The target is the Secretion system C-terminal sorting domain-containing protein from Tannerella serpentiformis, shown here as a stretch that may be one domain of it: MLRGASEDQIDQTAPQLEAASIRVWAHEGVLYIESDRRTRAEVYTRSGALYKRIDVAEGQTREPLAEGFYVVVIDGKTHKVVVK
The starting binder is a nanobody: QVQLQESGGGLVQAGGSLRLSCAASGRTSSIHAMGWFRQAPGKEREFVATINFIIDLTYYTDSVKGRFTISRDNAKNTVYLQMNSLKPDDTAVYYCAARVNPYRSLYSVSSFDYWGQGTQVTVSS

Backbone model:
């Protein structure tokens, strides 16, 4: 499914052909990933180097990270996050 | 194996423009980043601009920011360096480079695995 990232999205949208439902955010020193399936995330630093790979379970995954700018890549899509 | 071919170098007057191209061939699916380095006579090869293919970020050395633009054409496995407002200090052999190791940064010569033969850029005053 290429549409519909999570149950928290506004539900008035007519869903059409979807990518995986994945949300990525950061709060209080922790990276959160909500996924509708098992997958893998790659976390890149500001310098463009791969920092770590995270196994992502169905549901919510939590990964403590040092403060900084990161680019999280999941299923070929990028998510820019700032961990504070 | 990856092979890199540069083109577009030449002689140009200060204030002018050139566009460099670098075509990649071979096992190009393994390339995570490409970029440009340059070497003036008697100096070490230095970072100019790179683009990370995975995270879609570009990086520039300070002396070229605002004047040079790196870009990519995925369909052709080609990167470009648009060089505007050229200065005599930009005179150098420009090398295209490709990186296949994702754990390395985009700034260091040692982080790049494959190199072209270089193309001369000469900026006259």
């Amino acid at each position: 499914m290429l549409r519909g990232a999570s149950e928290d999205q506004i539900d008035q949208t007519a869903p059409q052909l979807e990518a995986a439902s994945i949300r990525v955010w950061a709060h209080e020193g922790v990276l959160y990933i909500e996924s509708d399936r098992r997958t893998r995330a790659e976390v890149y630093t500001r310098s463009g180097a791969l920092y770590k790979r995270i196994d992502v379970a169905e549901g919510q995954t939590r990964e403590p990270l040092a403060e900084g700018f990161y680019v999280v890549v999941i299923d070929g899509k990028t998510h820019k996050v700032v961990v504070k | 194996q990856v092979q890199l071919q540069e083109s577009g170098g030449g002689l140009v007057q200060a204030g002018g423009s050139l566009r460099l191209s670098c075509a990649a061939s071979g096992r190009t699916s393994s390339i995570h980043a490409m970029g440009w380095f340059r070497q003036a006579p008697g100096k070490e090869r230095e970072f100019v601009a790179t683009i990370n293919f995975i995270i879609d970020l570009t990086y520039y050395t300070d002396s070229v920011k605002g004047r040079f633009t790196i870009s990519r054409d995925n369909a052709k496995n080609t990167v470009y360096l648009q060089m505007n407002s050229l200065k005599p200090d930009d005179t150098a052999v420009y090398y295209c480079a490709a990186r296949v190791n994702p754990y390395r940064s985009l700034y260091s010569v040692s982080s790049f695995d494959y190199w072209g033969q270089g193309t001369q850029v000469t900026v006259s005053s």
Everything that follows, structures and outcomes alike, comes from a computer model's predictions; no assay has measured any of it.

The first mutant carries one mutation, Y103→A, in CDR3, the third binding loop. Numbers simply count along each chain as shown, not by an antibody scheme. The model can't place the starting nanobody on the target with confidence, so what Y103 touches is unknown. The mutant is predicted to be harmful, and the baseline stays. Its own placement is just as uncertain. Alanine removes the whole aromatic ring and its hydroxyl, and losing that surface is a plausible reason.

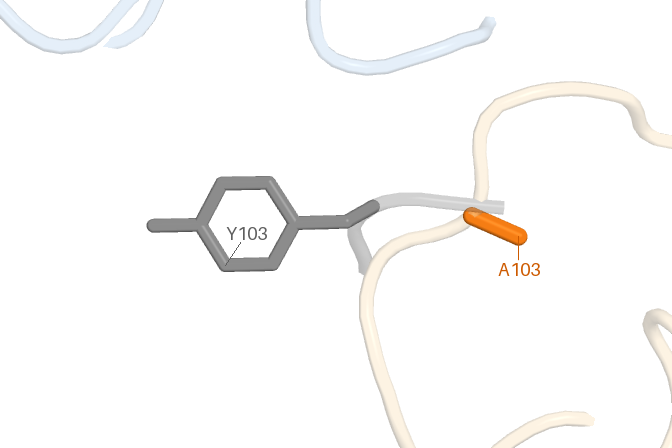
Y103→A, with the old side chain in gray and the new one in orange; no target residue, which would be blue, is close enough to be drawn. Only one of the repeated predictions is pictured each time, with dashes for its possible hydrogen bonds; the description keeps to bonds found in a majority of the models.

Next come two mutations in CDR2, the second binding loop: I55→L and Y59→I. The baseline's contacts here are still unknown. This mutant is inferior by the score, so the baseline is unchanged. The new placement is uncertain too. Leucine is close to isoleucine in size and greasiness, whereas isoleucine at 59 lacks tyrosine's ring and hydroxyl. The second change looks like the bigger chemical loss, but the pair can't be separated.

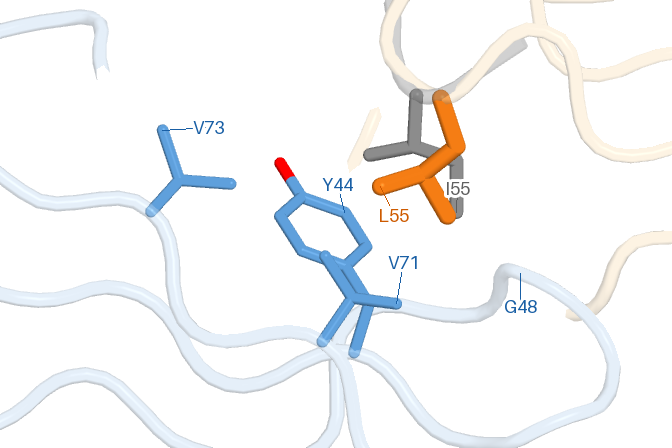
I55→L beside the target's Y44, G48, V71 and V73, with the old binder laid onto the new pose.

Staying in CDR2, the next mutant has I54→L and Y59→Q. Again there is no reliable view of what either old residue does. It is expected to be a weaker binder than the baseline, which carries on as before. Nor can the model settle where the mutant sits. Glutamine keeps some polarity at 59 but, like isoleucine before it, has no aromatic ring. That shared loss may matter, though each time another mutation came along.

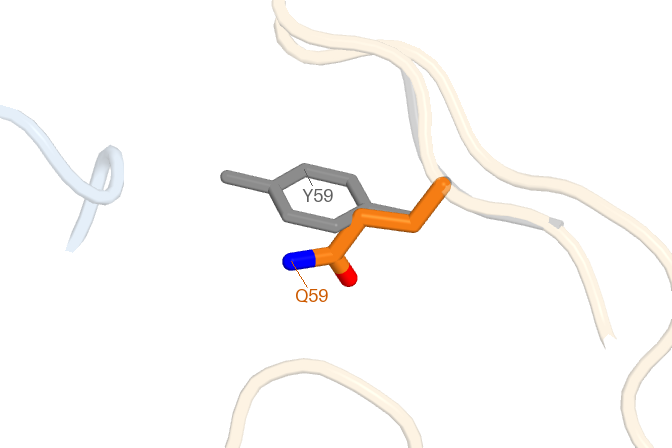
Y59→Q, with the old binder laid onto the new pose; no target residue is near enough to be drawn.

Now back to CDR3, with R104→Y and L106→W together. The contacts of R104 and L106 in the baseline can't be read. Predicted affinity is lower, and the baseline holds its place. The mutant's placement remains unclear. One mutation removes a positive charge and the other swaps a medium-sized greasy side chain for a very large one. Crowding by tryptophan is possible, but nothing here isolates it.

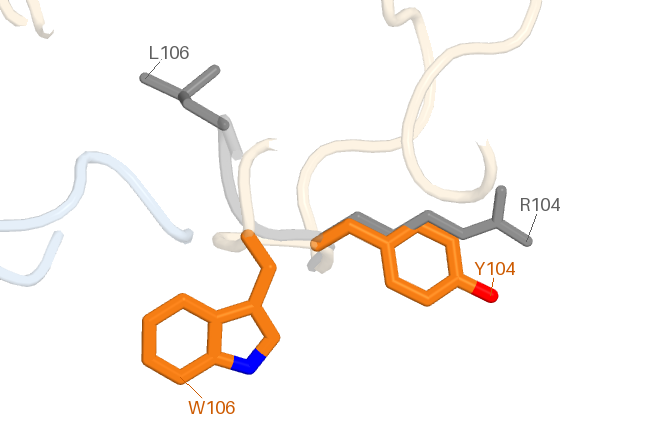
R104→Y and L106→W, with the old binder laid onto the new pose; no target residue is close enough to be drawn.

The next mutant spans two loops: I54→K in CDR2 and Y107→L in CDR3. Neither starting residue has a contact we can trust. This one is predicted to be harmless, about level with the baseline, which is kept. Lysine puts a positive charge where there was a greasy side chain, and leucine gives up a ring. With no trustworthy placement before or after, the contacts can't say whether both changes are tolerated or one offsets the other.

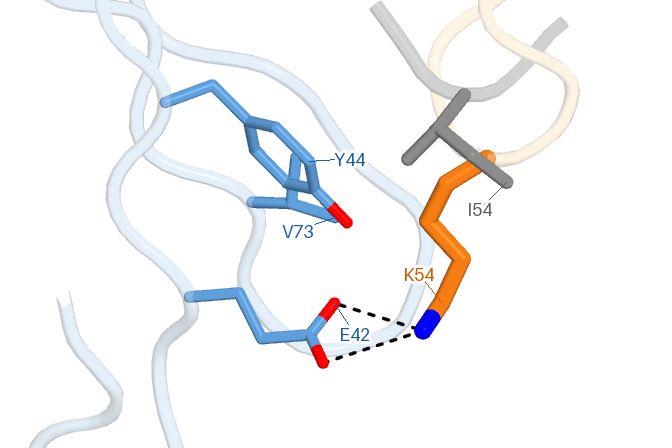
I54→K in CDR2, near the target's E42, Y44 and V73.

Two small changes follow: D56→E in CDR2 and S105→N in CDR3. What D56 and S105 touch is, once more, not known. The mutant is superior by the score and becomes the new baseline, carrying E56 and N105. In its pose, E56 has no lasting contact with the target, while N105 only grazes the target's S47 and A49. Both new side chains are longer and still polar, so they may reach a little further. The contacts are too thin to explain the gain, and the two mutations share the credit.

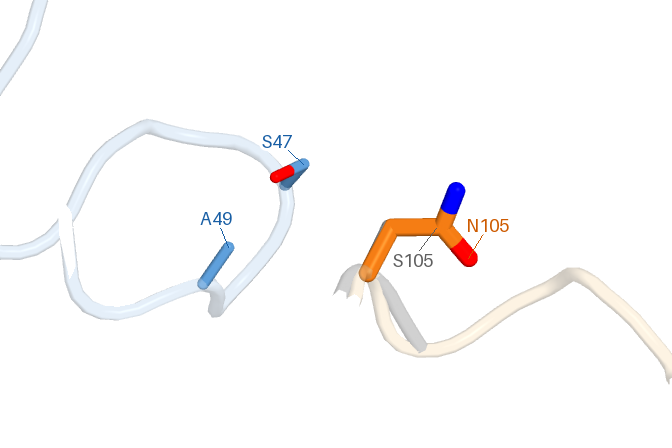
S105→N near the target's S47 and A49, with the old binder laid onto the new pose.

On that baseline, the next mutant has the single mutation I55→V. I55 lies against the target's Y44 and V71, two strand residues that offer greasy surface. The mutation is computed to be unfavorable, and the baseline keeps I55. The model loses its confident placement, so V55 has no contacts to report. Valine is just as greasy but slightly smaller, and in this version of the binder that lost bulk may count.

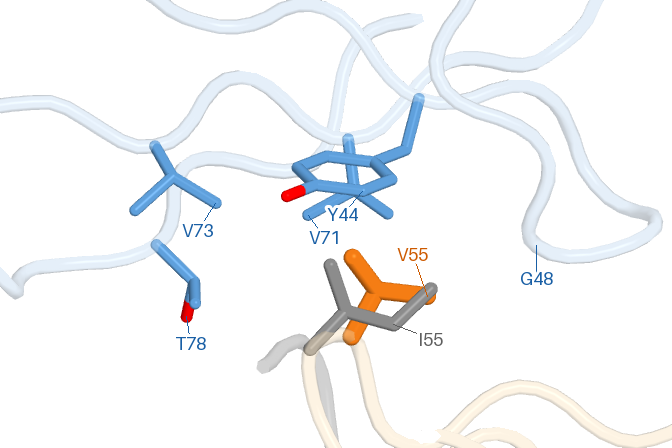
I55→V beside the target's Y44, G48, V71, V73 and T78.

The same I55→V returns, now with H32→Q in CDR1, the first binding loop. I55 still rests on the target's Y44 and V71; H32 makes no lasting contact. The mutant is predicted to be strongly harmful, and the baseline stays put. Its placement is uncertain as well. Since I55→V alone was already unfavorable here, H32→Q evidently doesn't rescue it, but no contact explains why the pair fares so badly.

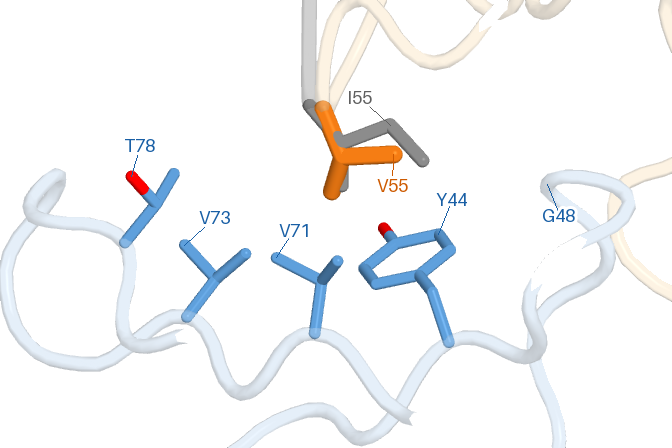
I55→V, from the mutant that also carries H32→Q, near the target's Y44, G48, V71, V73 and T78.

Next, I54→V in CDR2 is paired with Y103→E in CDR3. I54 sits against the target's Y44. Y103 does two jobs: it packs against L50, in a loop of the target, and hydrogen-bonds to R53, on a strand. The pair is expected to make a weaker binder, so neither mutation is carried forward. The confident pose disappears. Glutamate's negative charge could suit R53, but it has no ring to cover L50, which may be part of the cost.

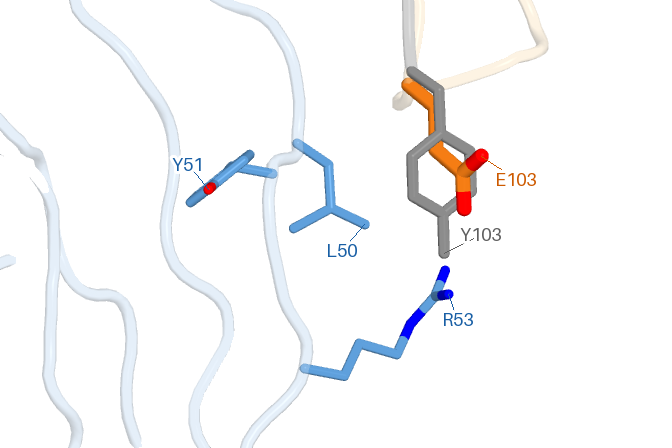
Y103→E near the target's L50, Y51 and R53.

I54→V appears again, this time with L106→T in CDR3. I54 packs against the target's Y44. L106 packs against G48, and its backbone hydrogen-bonds to the backbone of S47. This mutant is computed to be favorable, and V54 and T106 join the baseline. V54 still covers Y44. T106 keeps the backbone pairing, and its side chain adds a hydrogen bond to S47's backbone, while the neighboring N105 now packs on S47. Threonine has a hydroxyl that leucine lacks, which fits a loop with exposed backbone. The gain still belongs to the pair.

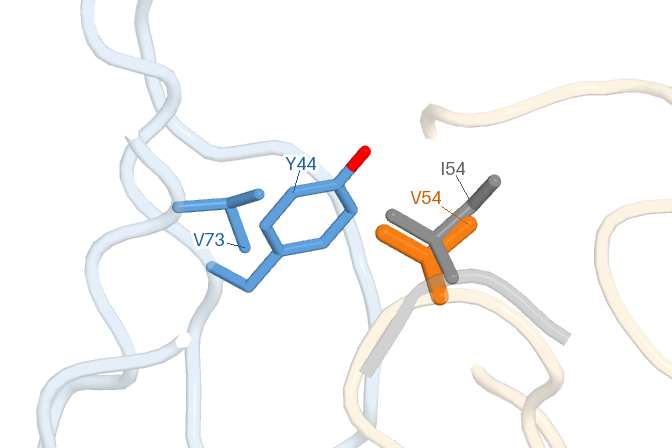
I54→V beside the target's Y44 and V73.

N105, which now packs on the target's S47, is the site of the next single mutation, N105→P. By the score, this swap is neutral: the mutant comes out about even with the baseline, which keeps its asparagine. P105 has only a light touch on S47 and A49. Proline can't offer asparagine's polar side chain, yet the prediction hardly moves, which suggests that N105's contact contributes little.

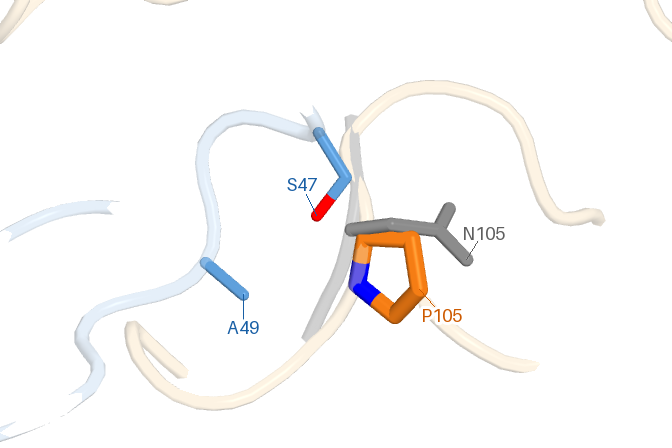
N105→P near the target's S47 and A49.

H32→Q is back, now alone. In the current baseline, H32 just brushes the target's Y44. Predicted affinity is much higher, and Q32 enters the baseline. The new contact, however, is the same light brush against Y44, and N105 even loses its packing on S47. Glutamine is polar and lacks histidine's ring, but nothing at the interface accounts for so large a gain. It is best taken as a result without a visible cause.

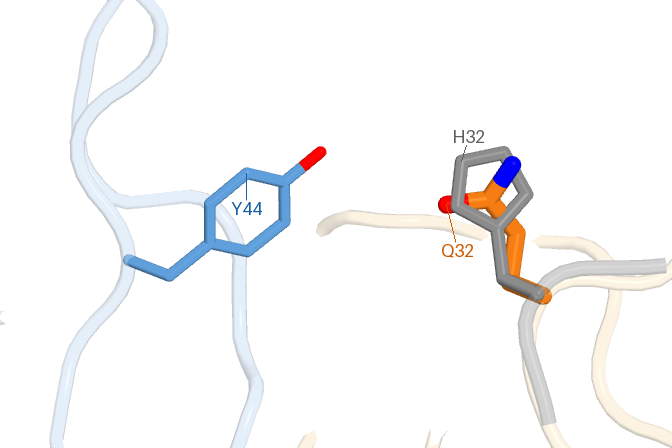
H32→Q in CDR1, near the target's Y44.

Two CDR3 mutations come next: N105→R and Y107→N. N105 now only skims the target's S47 and A49, while Y107 packs its ring on S47. The mutant is inferior by a wide margin, so the baseline is retained. R105 does gain packing on S47, but N107 has no lasting contact, and R99, also in CDR3, loses its side-chain hydrogen bond to the backbone of G48. Asparagine is smaller than tyrosine and has no ring, so the lost surface at 107 is a likely contributor, though not an isolated one.

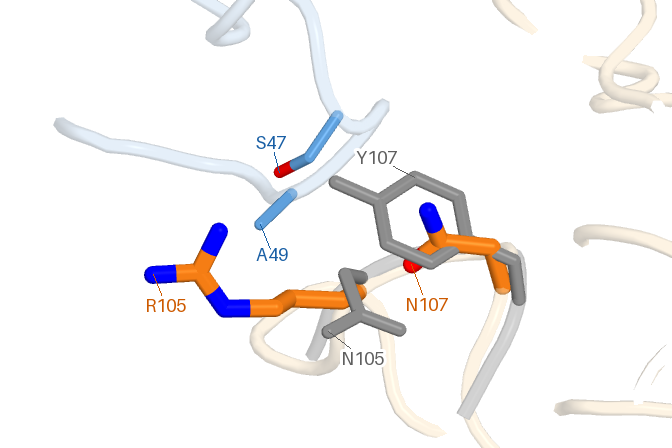
N105→R and Y107→N near the target's S47 and A49.

The following mutant joins A33→G in CDR1 to Y103→E in CDR3. A33 has no steady contact with the target; Y103 again packs on L50 and hydrogen-bonds to R53. The mutant is predicted to be harmful, and the baseline stands. E103 now forms a salt bridge with R53, and T106 gains packing on G48, but R99's bond to G48's backbone is gone. The opposite charges do pair, yet that doesn't appear to make up for what is lost, perhaps including the ring on L50.

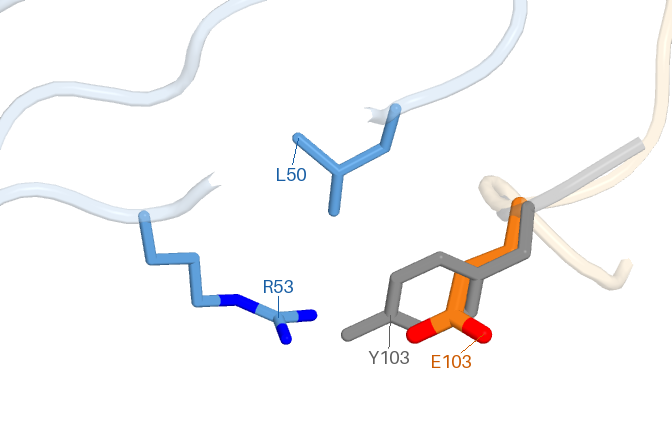
Y103→E near the target's L50 and R53.

Y103→E comes round once more, beside R99→L. R99's side chain hydrogen-bonds to the backbone of the target's G48, and Y103 has its usual partners, L50 and R53. This time the mutant is on a par with the baseline in predicted affinity, and the baseline is left alone. L99 touches nothing steadily, and E103 has only slight contact with A49 and L50, with no salt bridge. Several contacts vanish at no predicted cost, and the structure doesn't show why.

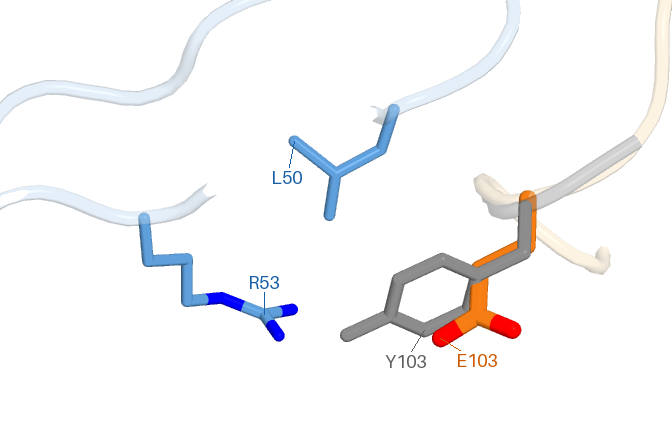
Y103→E, from the mutant that also carries R99→L, near the target's L50 and R53.

Then V54→F in CDR2 is combined with Y107→T in CDR3. V54 packs on the target's Y44, and Y107 on S47. The mutant is expected to be a far weaker binder, and both original residues remain in the baseline. F54 merely skims Y44 and T78, and T107 has no lasting contact. Phenylalanine is much larger than valine, so it may not fit the space V54 fills; threonine, for its part, has no ring for S47. Either could matter.

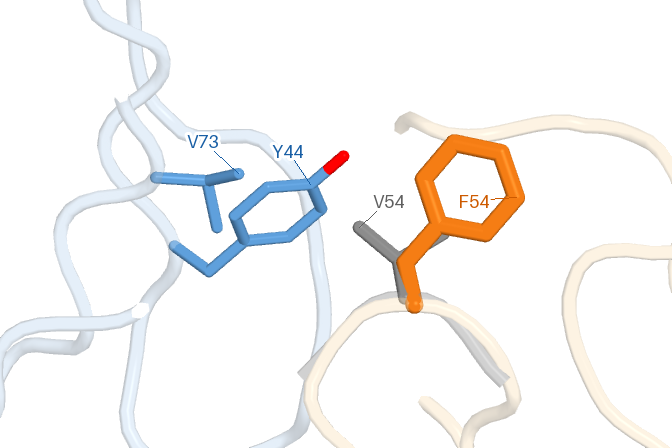
V54→F near the target's Y44 and V73.

The next mutant pairs I55→V with R99→L. I55 packs on the target's Y44 and V71, and R99's side chain hydrogen-bonds to G48's backbone. It is computed to be favorable, and V55 and L99 pass into the baseline. V55 covers Y44, V71 and now G48 as well. L99 has no steady contact, while E56 gains packing on T78. I55→V was unfavorable in an earlier baseline, so its effect seems to depend on its surroundings. The smaller valine may sit better now, but R99→L could equally be responsible.

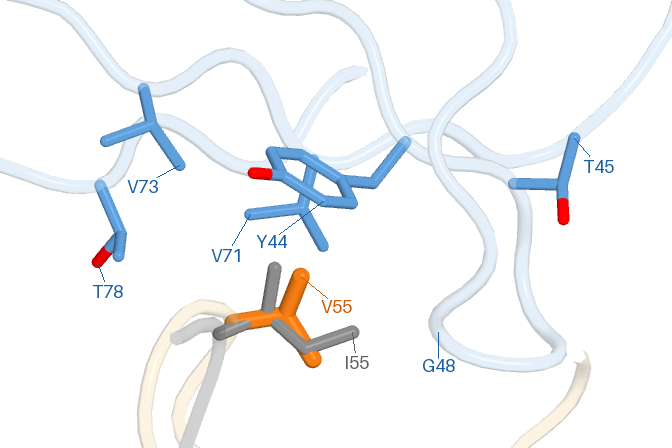
I55→V near the target's Y44, T45, G48, V71, V73 and T78.

N52→Y and E56→L, both in CDR2, make up the next mutant. N52's side chain hydrogen-bonds to the backbone of the target's G48, and E56 both packs on T78 and hydrogen-bonds to it. Predicted affinity is much lower, and the baseline is unchanged. The confident pose is lost, so no new contacts can be read. Leucine can't replace glutamate's hydrogen bond, and tyrosine is far bulkier than asparagine. Either change may be costly, and this mutant doesn't separate them.

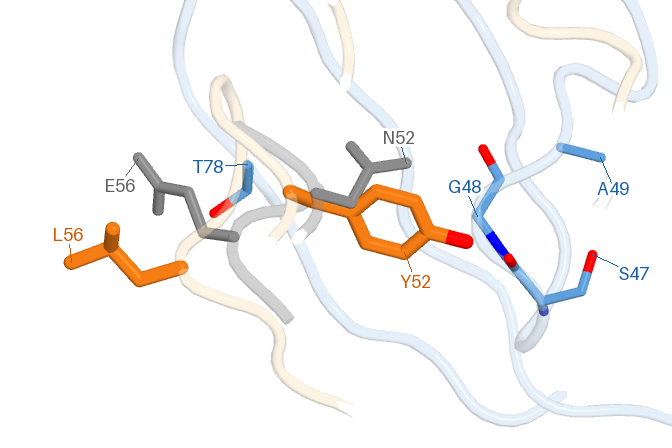
N52→Y and E56→L, laid onto the earlier design's pose, near the target's S47, G48, A49 and T78.

That leaves the mutant with I55→V and R99→L as the overall best. Beyond those two, it carries H32→Q, I54→V, D56→E, S105→N and L106→T, and it is predicted to be a far stronger binder than the start, with a confident pose.

The best design: QVQLQESGGGLVQAGGSLRLSCAASGRTSSIQAMGWFRQAPGKEREFVATINFVVELTYYTDSVKGRFTISRDNAKNTVYLQMNSLKPDDTAVYYCAALVNPYRNTYSVSSFDYWGQGTQVTVSS

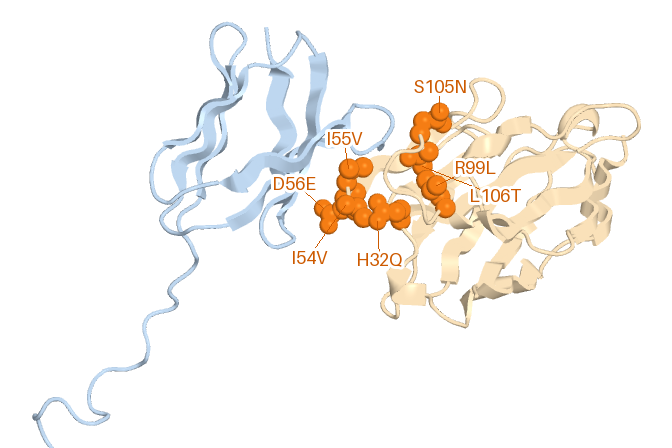
The whole final complex, with the target in pale blue, the binder in pale orange, and the side chains that differ from the start as orange spheres.

So what does this target want from a binder? The predictions favor small, greasy side chains in CDR2 facing the strand residues Y44 and V71. Valine at 54 and 55 does this in the best design, while phenylalanine at 54 came with a large loss. Valine at 55 also failed in an earlier baseline, so it isn't a universal rule.

Around that patch, the target's loop from R46 to L50 favors polar partners that can reach its backbone. N52 bonds to G48, Y59 to R46 and G48, and T106 to S47. Y59 also packs on S47, and both of its replacements scored worse, always in company. E56 suits T78 by packing and hydrogen bonding; leucine there appeared only in a poor pair.

In CDR3, P102 meets L50 through packing and a backbone-to-backbone hydrogen bond, though it was never varied. An aromatic residue at 103 covers L50 and reaches R53. Alanine there was unfavorable alone, and glutamate never beat the baseline, even with a salt bridge. Tyrosine at 107 packs on S47; its polar replacements came with large losses, though leucine was harmless in a pair before any pose was clear.

Position 105 looks tolerant of proline, and R99's hydrogen bond seems dispensable. Glutamine at 32 is strongly favored in the later baseline, for reasons the contacts don't reveal. What the predictions advise against is bulk at 54, and giving up the rings at 59, 103 and 107 without a good replacement.